Side-chain changes in a minibinder against a cupin domain

A phenylalanine on a β-strand, flanked by a tryptophan, an arginine and a proline-bearing loop, marks the binding site on this cupin domain-containing protein from a Chloroflexota bacterium. The binder is an 85-residue miniprotein that meets the site with two helices. All structures and effects described here are predictions, and none rests on a binding measurement.

Target sequence: MDVANRTTVGPLDLSKKNAEERKNGTFPAGDRKLWLLASGQRVQMVELQLQKGFFRPTHSHPEHESIGYVVSGRLQMMIDGKEYTLGPGDAWHHRIGVDHWTRALEDSVAVEIHSPPRPDLLPD

Starting binder sequence: GKEVSVKLSDKTAKIPKEVARVFGLENAEDVDKDDVKTALQVLINNAADEKEEKELTKIFKEFKKSEKVKSFSIDKDGILKVKLQ

This is the structural model for those sequences.
């Protein structure tokens, strides 16, 4: 499907992602929801909704990079040892293999693009 | 007050040090209870095994009964200590 709306695309089942994160010691506190808005050959877009108090500890991704954009709310991030506070209109870049953590200072909505697409977010 | 503690595995001990630093828990007296709640939940969610998860859950239960958290710290040997009031 070439066009999507979050309200018609149900949120992702995060069971596999949660299990992987728990195994790796990178599972967050606080609630989150993800929507797979698009997944192509080279890029993938998700919407993230993070509840205030969400915190995911340091992790990295050896298989992809990502770029994100804050739609609403307020996030705190560490990226490669530096800390940032991001609000609406701010964007971030997680390079392949770079350590990062995320904290939601408010209920937040963001869009994140992965390249290449993450296979763990695709339906079976 | 009461002090509760657990020795965390090497894998798990890294997370509490990070959380304590991010939330400013290491050097504060009377730390924010909501921040400690988040810290303990992250630890429980990432416990290395069932035994560690149960020990952390016991600490979480004691934390919920307390009025105040006096300190939250992790030493160089990976021992988490939470002083409650």
């Amino acid at each position: 499907m070439d066009v999507a709306n979050r309200t018609t695309v149900g949120p992702l089942d995060l069971s596999k992602k949660n299990a992987e994160e728990r195994k790796n010691g990178t599972f967050p506190a606080g609630d989150r929801k993800l929507w797979l808005l698009a997944s192509g050959q080279r890029v993938q877009m998700v919407e993230l909704q993070l509840q205030k108090g969400f915190f995911r500890p340091t992790h990295s991704h050896p298989e992809h990079e990502s770029i994100g954009y804050v739609v609403s709310g307020r996030l705190q991030m560490m990226i490669d040892g530096k800390e940032y506070t991001l609000g609406p209109g701010d964007a971030w870049h997680h390079r392949i293999g770079v350590d990062h953590w995320t904290r939601a200072l408010e209920d937040s909505v963001a869009v994140e693009i992965h390249s290449p697409p993450r296979p763990d977010l695709l339906p079976d | 007050g009461k002090e509760v503690s657990v020795k965390l595995s090497d894998k798990t001990a890294k997370i509490p040090k990070e959380v304590a630093r991010v939330f400013g828990l290491e050097n504060a007296e009377d730390v924010d209870k909501d921040d400690v709640k988040t810290a303990l939940q992250v630890l429980i969610n990432n416990a290395a095994d069932e035994k560690e998860e149960k020990e952390l859950t016991k600490i979480f239960k004691e934390f919920k009964k307390s009025e105040k958290v006096k300190s939250f710290s992790i030493d160089k040997d990976g021992i988490l200590k939470v002083k409650l009031q």

The binder's first helix lies across the target's F55, W101 and T58. Its second helix runs along the target loop from G25 to A29 and also reaches target R103. Each variant is compared with the parent, the best design up to that point, and every change refers to a binder residue.

The first variant is D35A/N46D, both in the second helix. In the parent, D35 forms a salt bridge with target R103, while N46 lies against target G25 and F27 and hydrogen-bonds to the backbone of T26 and F27. The predicted verdict is a greatly impaired binder, with no reliable placement on the target. Alanine cannot form the salt bridge, and aspartate lacks the amide hydrogens that can donate to backbone carbonyls. Either loss could be responsible.

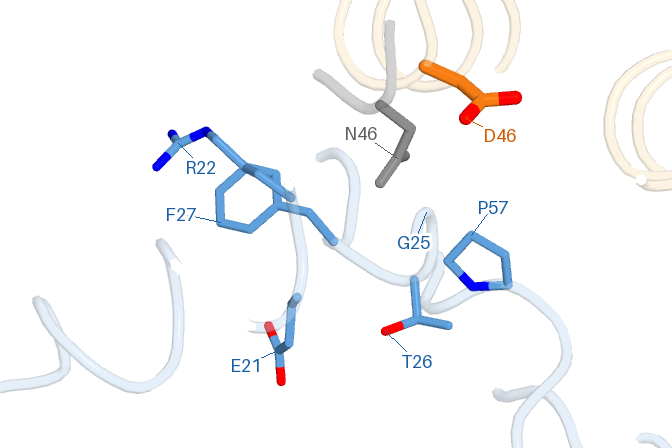
N46D near target G25, T26 and F27, with the old side chain in gray, the new one in orange and target residues in blue. Dashes in these pictures mark polar contacts in a single prediction; the text counts only contacts that most of the models share.

V42L/N46M replaces the same asparagine and lengthens V42, which rests on target A29 and P57. Predicted engagement is reduced, and the bound position becomes uncertain. Methionine probably cannot stand in for the asparagine's hydrogen bonds, although the leucine may also contribute.

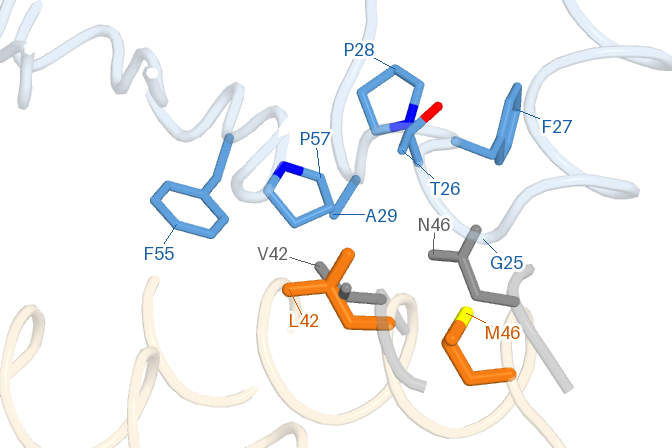
V42L/N46M beside target F27, A29 and P57.

I15F/V19A alters the first helix, where I15 contacts target G25 and V19 contacts target F55. With these changes, engagement is expected to stay about the same, and the parent is retained. F15 reaches P57 as well as G25, while A19 has no persistent contact. Both changes may be neutral, or their effects may cancel.

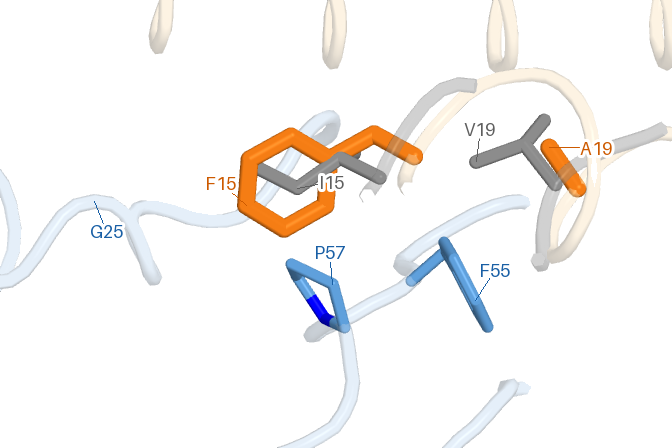
I15F/V19A with target G25, F55 and P57.

I15L/F23L/A48D changes the isoleucine on target G25, a first-helix phenylalanine on target F55 and R103, and a loop alanine with no lasting target contact. Set against the parent, its predicted binding is superior, and it becomes the new parent. L15 moves onto P57, L23 keeps only R103, and D48 stays out of the interface. The backbone of binder V22 gains a hydrogen bond to R103. The smaller residue at 23 may let the helix settle against that arginine, but no single change can be credited.

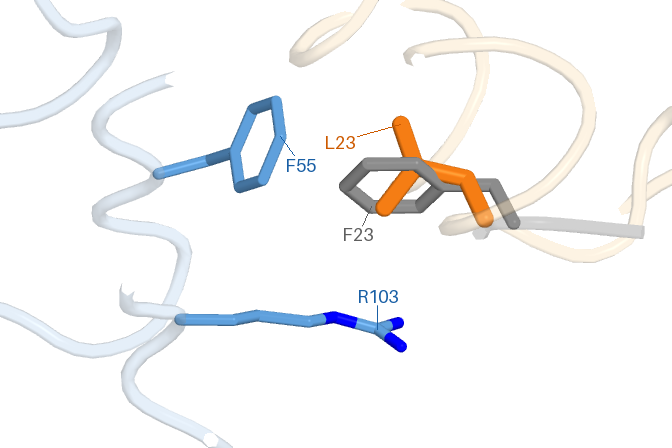
F23L next to target F55 and R103.

In L15E/Q41N/N46Y, the outgoing residues are L15 on target P57, Q41 at the fringe of target A29 and G30, and the loop-binding N46. The modelled result is a much poorer binder with no well-defined complex. A charge suits the proline ring less than leucine does, and tyrosine is unlikely to reproduce the short amide's backbone bonds.

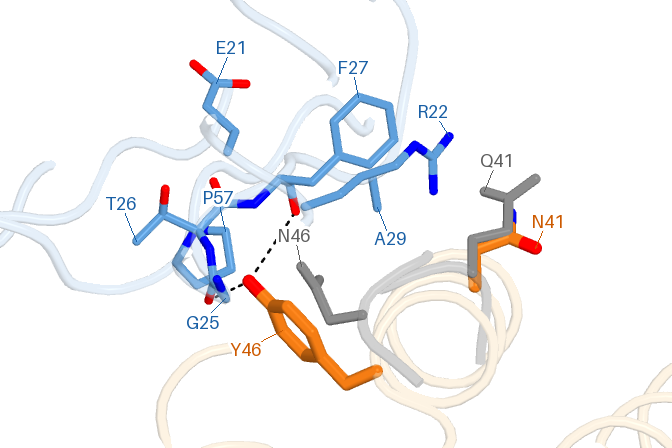
N46Y and Q41N near target T26, F27 and A29.

L15K/D35E/Q41R again replaces L15 on target P57 and the marginal Q41, and lengthens the acid paired with target R103. Engagement is predicted to fall relative to the parent. E35 keeps the salt bridge, R41 lies against A29, and binder T38 gains contact with F55. However, K15 shifts from P57 to G25, and binder E18 loses its hydrogen bond to the backbone of target T58. These losses in the first helix plausibly outweigh the gains in the second.

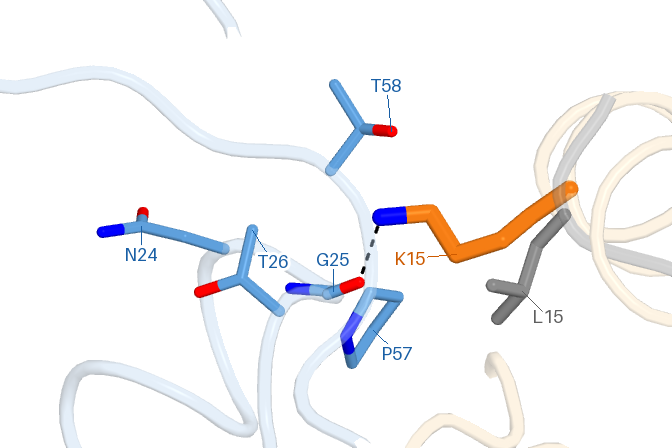
L15K near target G25, P57 and T58.

V22F/D35E/N46Y combines the same longer acid at target R103 with changes to N46 on the target loop and to V22, which sits on target F55 and W101. If the binder takes on this set, its engagement will likely be severely impaired. No dependable complex emerges. Since E35 can keep the salt bridge, crowding at 22 and lost hydrogen bonds at 46 are the likelier causes.

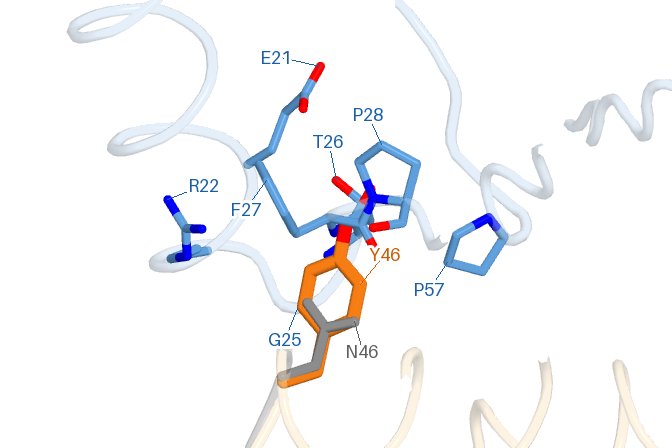
N46Y, laid onto the earlier design's pose, with target G25, T26 and F27.

E18S/V22Y/V42W replaces E18, which hydrogen-bonds to target T58 and its backbone, along with the valines on target F55 and W101 (V22) and on target A29 (V42). Its computed binding is far inferior to the parent's, and its position is unresolved. Serine is probably too short to reach T58, and the large rings may hold both helices away from the surface.

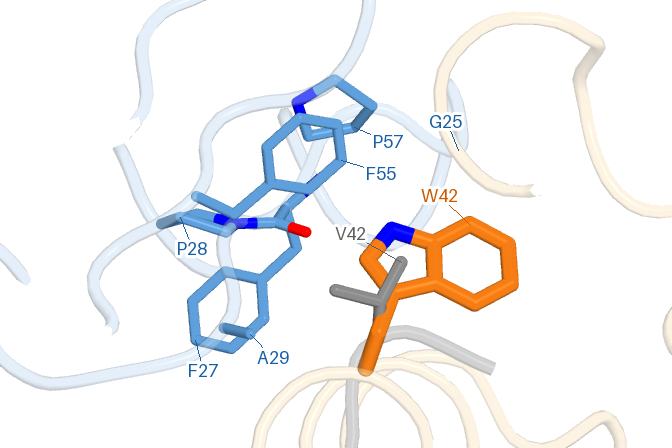
V42W among target F27, A29, F55 and P57.

E18Y/L23M changes the glutamate bonded to target T58 and the leucine against target R103. The prediction is a greatly weakened binder that finds no consistent position. Methionine is a fairly mild substitute for leucine, so suspicion falls on tyrosine, whose ring and hydroxyl are a poor match for a carboxylate's hydrogen-bond geometry.

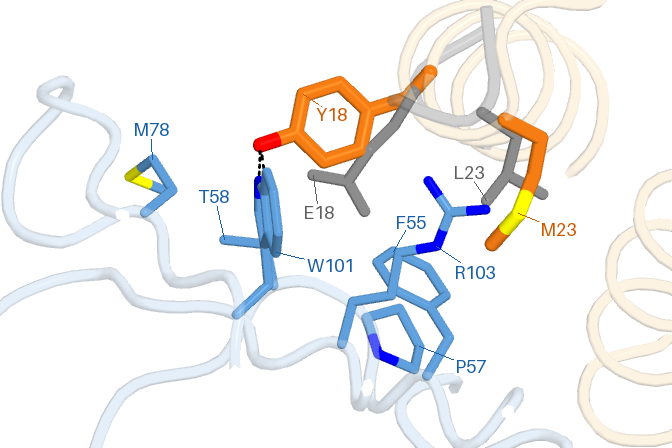
E18Y/L23M near target F55, T58 and R103.

R21Q/N46L replaces a first-helix arginine paired with target E83 and the asparagine bonded to the target's T26 and F27 backbone. The modelled effect is a large drop in engagement, with no reliable placement. Glutamine lacks the charge, and leucine has roughly the size of asparagine but none of its polar groups. The two losses cannot be separated here.

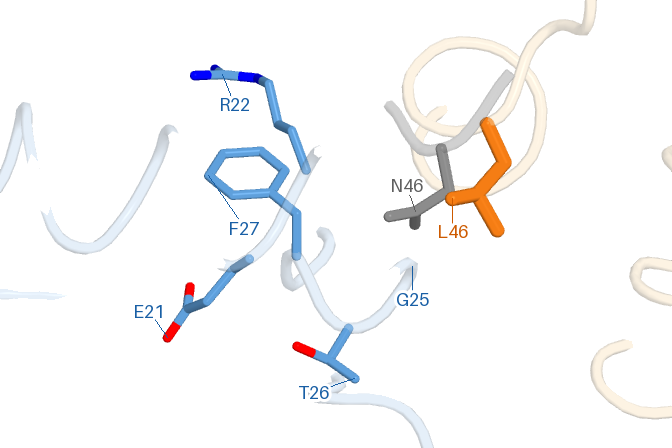
N46L beside target G25, T26 and F27.

E18T changes only the glutamate that hydrogen-bonds to target T58. With threonine there, engagement is expected to be greatly impaired. The complex still forms in the model, and binder V42 gains contact with F55, but T18 merely grazes T58 and the hydrogen bonds are gone. This single change suggests that the position needs the reach and the hydrogen-bond acceptors of glutamate, and that a polar side chain alone is not enough.

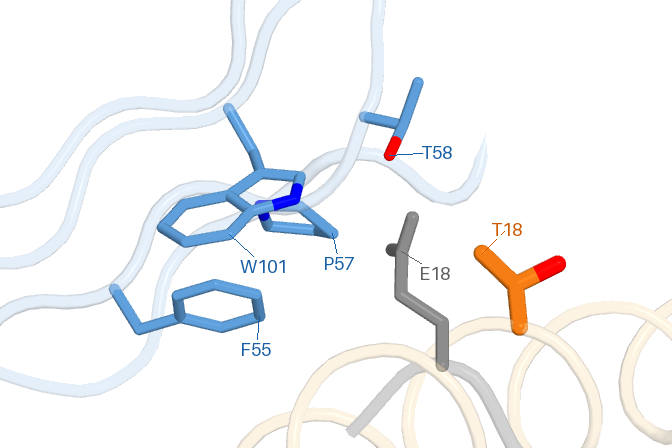
E18T with target F55, P57 and T58.

V22I/N45W enlarges the valine on target F55 and W101 and replaces second-helix N45, which lies against target F27 and hydrogen-bonds to the backbone of P28. Against the parent, predicted binding is much weaker, and the binder's position is uncertain. Tryptophan probably sacrifices the backbone bond and crowds the loop, though even isoleucine's extra carbon may be too much at 22.

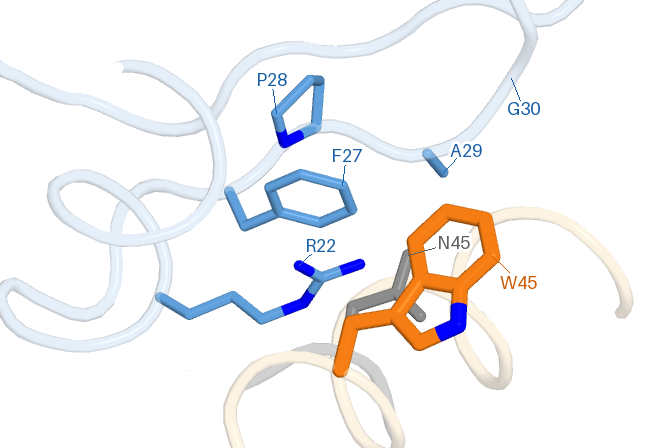
N45W near target F27, P28 and A29.

L15F/V42I/N46I alters the residues on target P57, on target A29 and on the T26 and F27 backbone, respectively. The computed verdict is a severely impaired binder without a defined complex. F15 appeared earlier in a variant that matched its parent, and V42I is conservative. The likeliest cause is therefore the loss of N46, which every variant lacking it also suggests, though always alongside other changes.

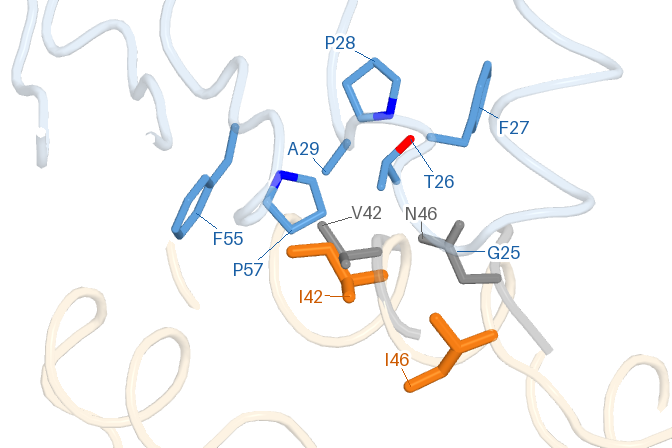
N46I and V42I with target T26, F27, A29 and P57.

E18N/V42L shortens the side chain bonded to target T58 and lengthens the valine on target A29. Predicted engagement is sharply reduced. L42 spreads over P28, A29, F55 and P57, and binder T38 reaches F55, but N18 makes no lasting contact and binder V22 loses its backbone bond to R103. As with E18T, added nonpolar contact apparently cannot make up for the hydrogen bonds to T58.

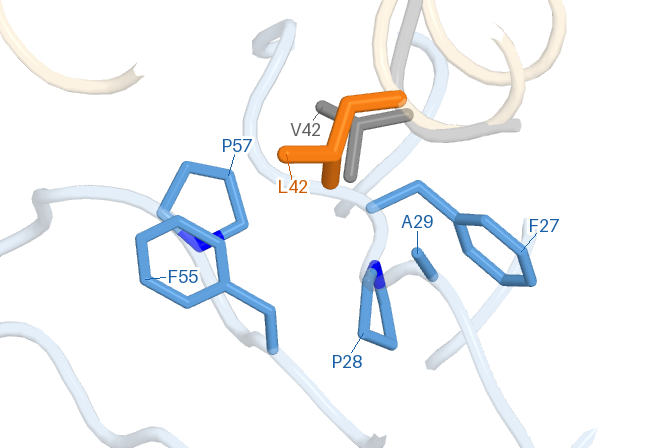
V42L among target P28, A29, F55 and P57.

P16A/Q41K replaces a first-helix proline that has no persistent target contact and the glutamine that brushes target A29 and G30. With these changes, engagement is expected to be enhanced, and the variant becomes the parent. A16 remains outside the interface, K41 only skims A29, and binder V42 shifts from A29 to P57. These contacts do little to explain the gain. Alanine may stabilize the helix, but it is not tested alone.

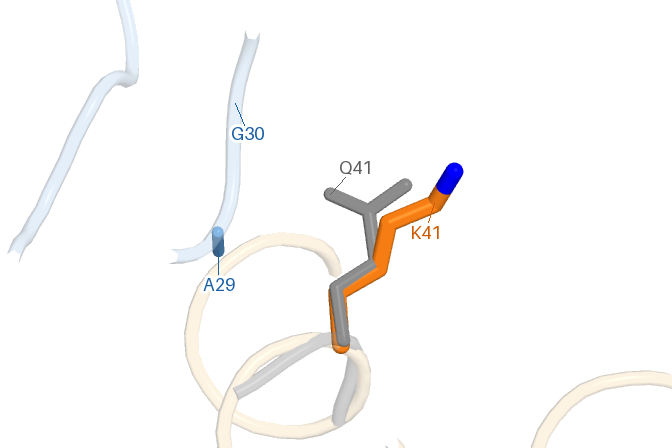
Q41K near target A29 and G30.

R21W changes only the arginine that forms a salt bridge with target E83. Compared with the parent, its modelled binding is far inferior, and no reliable complex is obtained. Loss of the positive charge would fit both this variant and the one carrying R21Q, although the bulk of tryptophan may add to the damage.

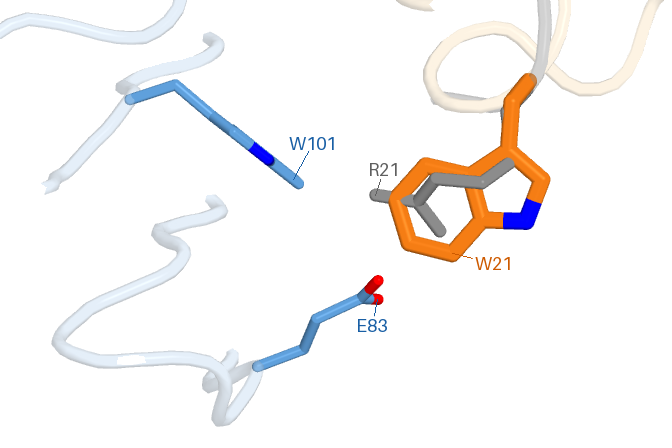
R21W with target E83 and W101.

V22M/T38Y replaces the valine on target F55 and W101 and second-helix T38, which in this parent hydrogen-bonds to the backbone of target G53. The predicted outcome is a much poorer binder with an unresolved position. Both new side chains are larger and lie near F55, so crowding is a plausible cause, as is loss of the threonine's hydrogen bond.

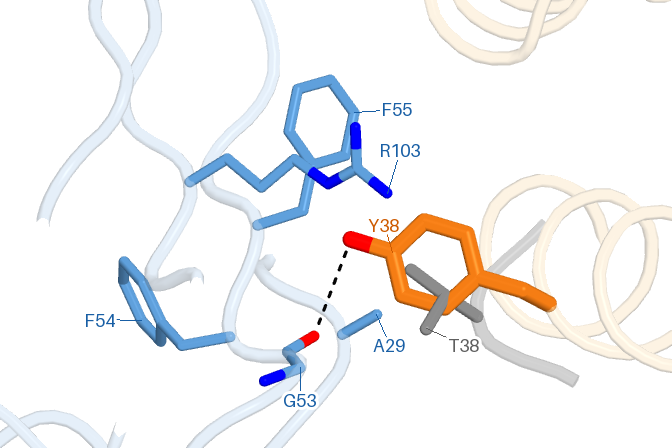
T38Y near target G53, F55 and R103.

V19A trims the first-helix valine that rests on target F55. Predicted engagement improves relative to the parent, and the change is kept. A19 is only just in contact with F55, but binder E18 now lies against F55 and P57, and binder T38 against F55. The smaller side chain may let its neighbors close in. The same change gave no net gain alongside I15F in the starting design, so its benefit seems to depend on the surrounding residues.

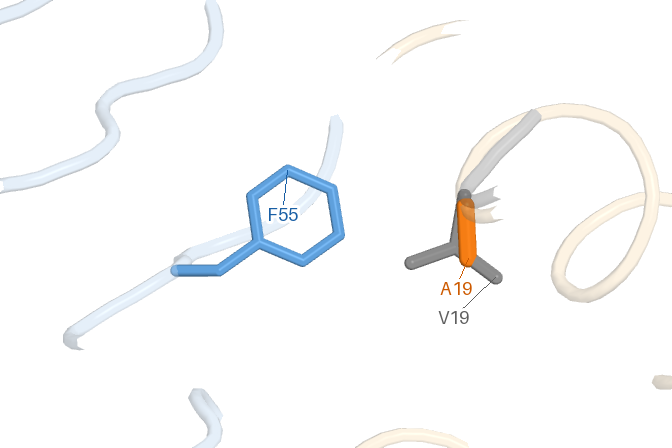
V19A beside target F55.

This last variant is the best design overall. It carries I15L/P16A/V19A/F23L/Q41K/A48D, has a confidently modelled interface, and is predicted to bind far better than the starting design.

Final binder sequence: GKEVSVKLSDKTAKLAKEAARVLGLENAEDVDKDDVKTALKVLINNADDEKEEKELTKIFKEFKKSEKVKSFSIDKDGILKVKLQ

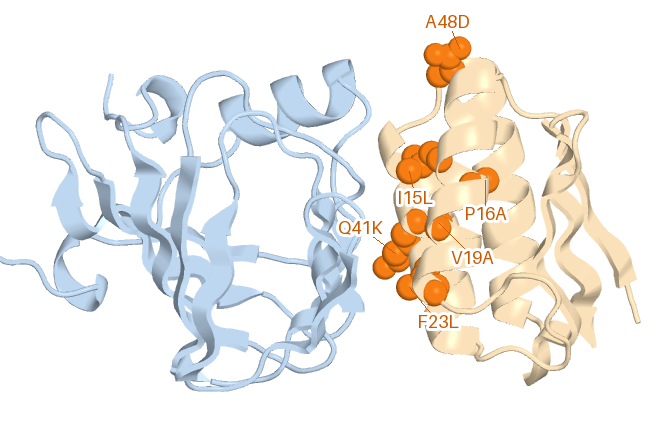
The whole final complex, with the target in pale blue, the binder in pale orange and the side chains that differ from the start as orange spheres.

For this target, the predictions favor precise polar contacts around a compact nonpolar center. Binder position 18 calls for glutamate to hydrogen-bond to target T58. Asparagines at binder 45 and 46 suit the exposed backbone from target T26 to P28, although neither is changed in isolation, and an acid at 35 pairs with target R103. Arginine is also favored at binder 21, even though its salt bridge to target E83 is not among the final design's contacts.

Around target F55, W101, P57 and R103, the models favor small to medium side chains on the binder: leucine at 15 and 23, alanine at 19, valine at 22 and 42, and threonine at 38. They disfavor shortening E18, replacing either asparagine and putting tryptophan at 21. Variants with a charge at 15 or larger residues at 22, 38 or 42 also fare worse, though always with other changes present. Extra nonpolar contact is not predicted to repay the loss of the hydrogen bonds to T58.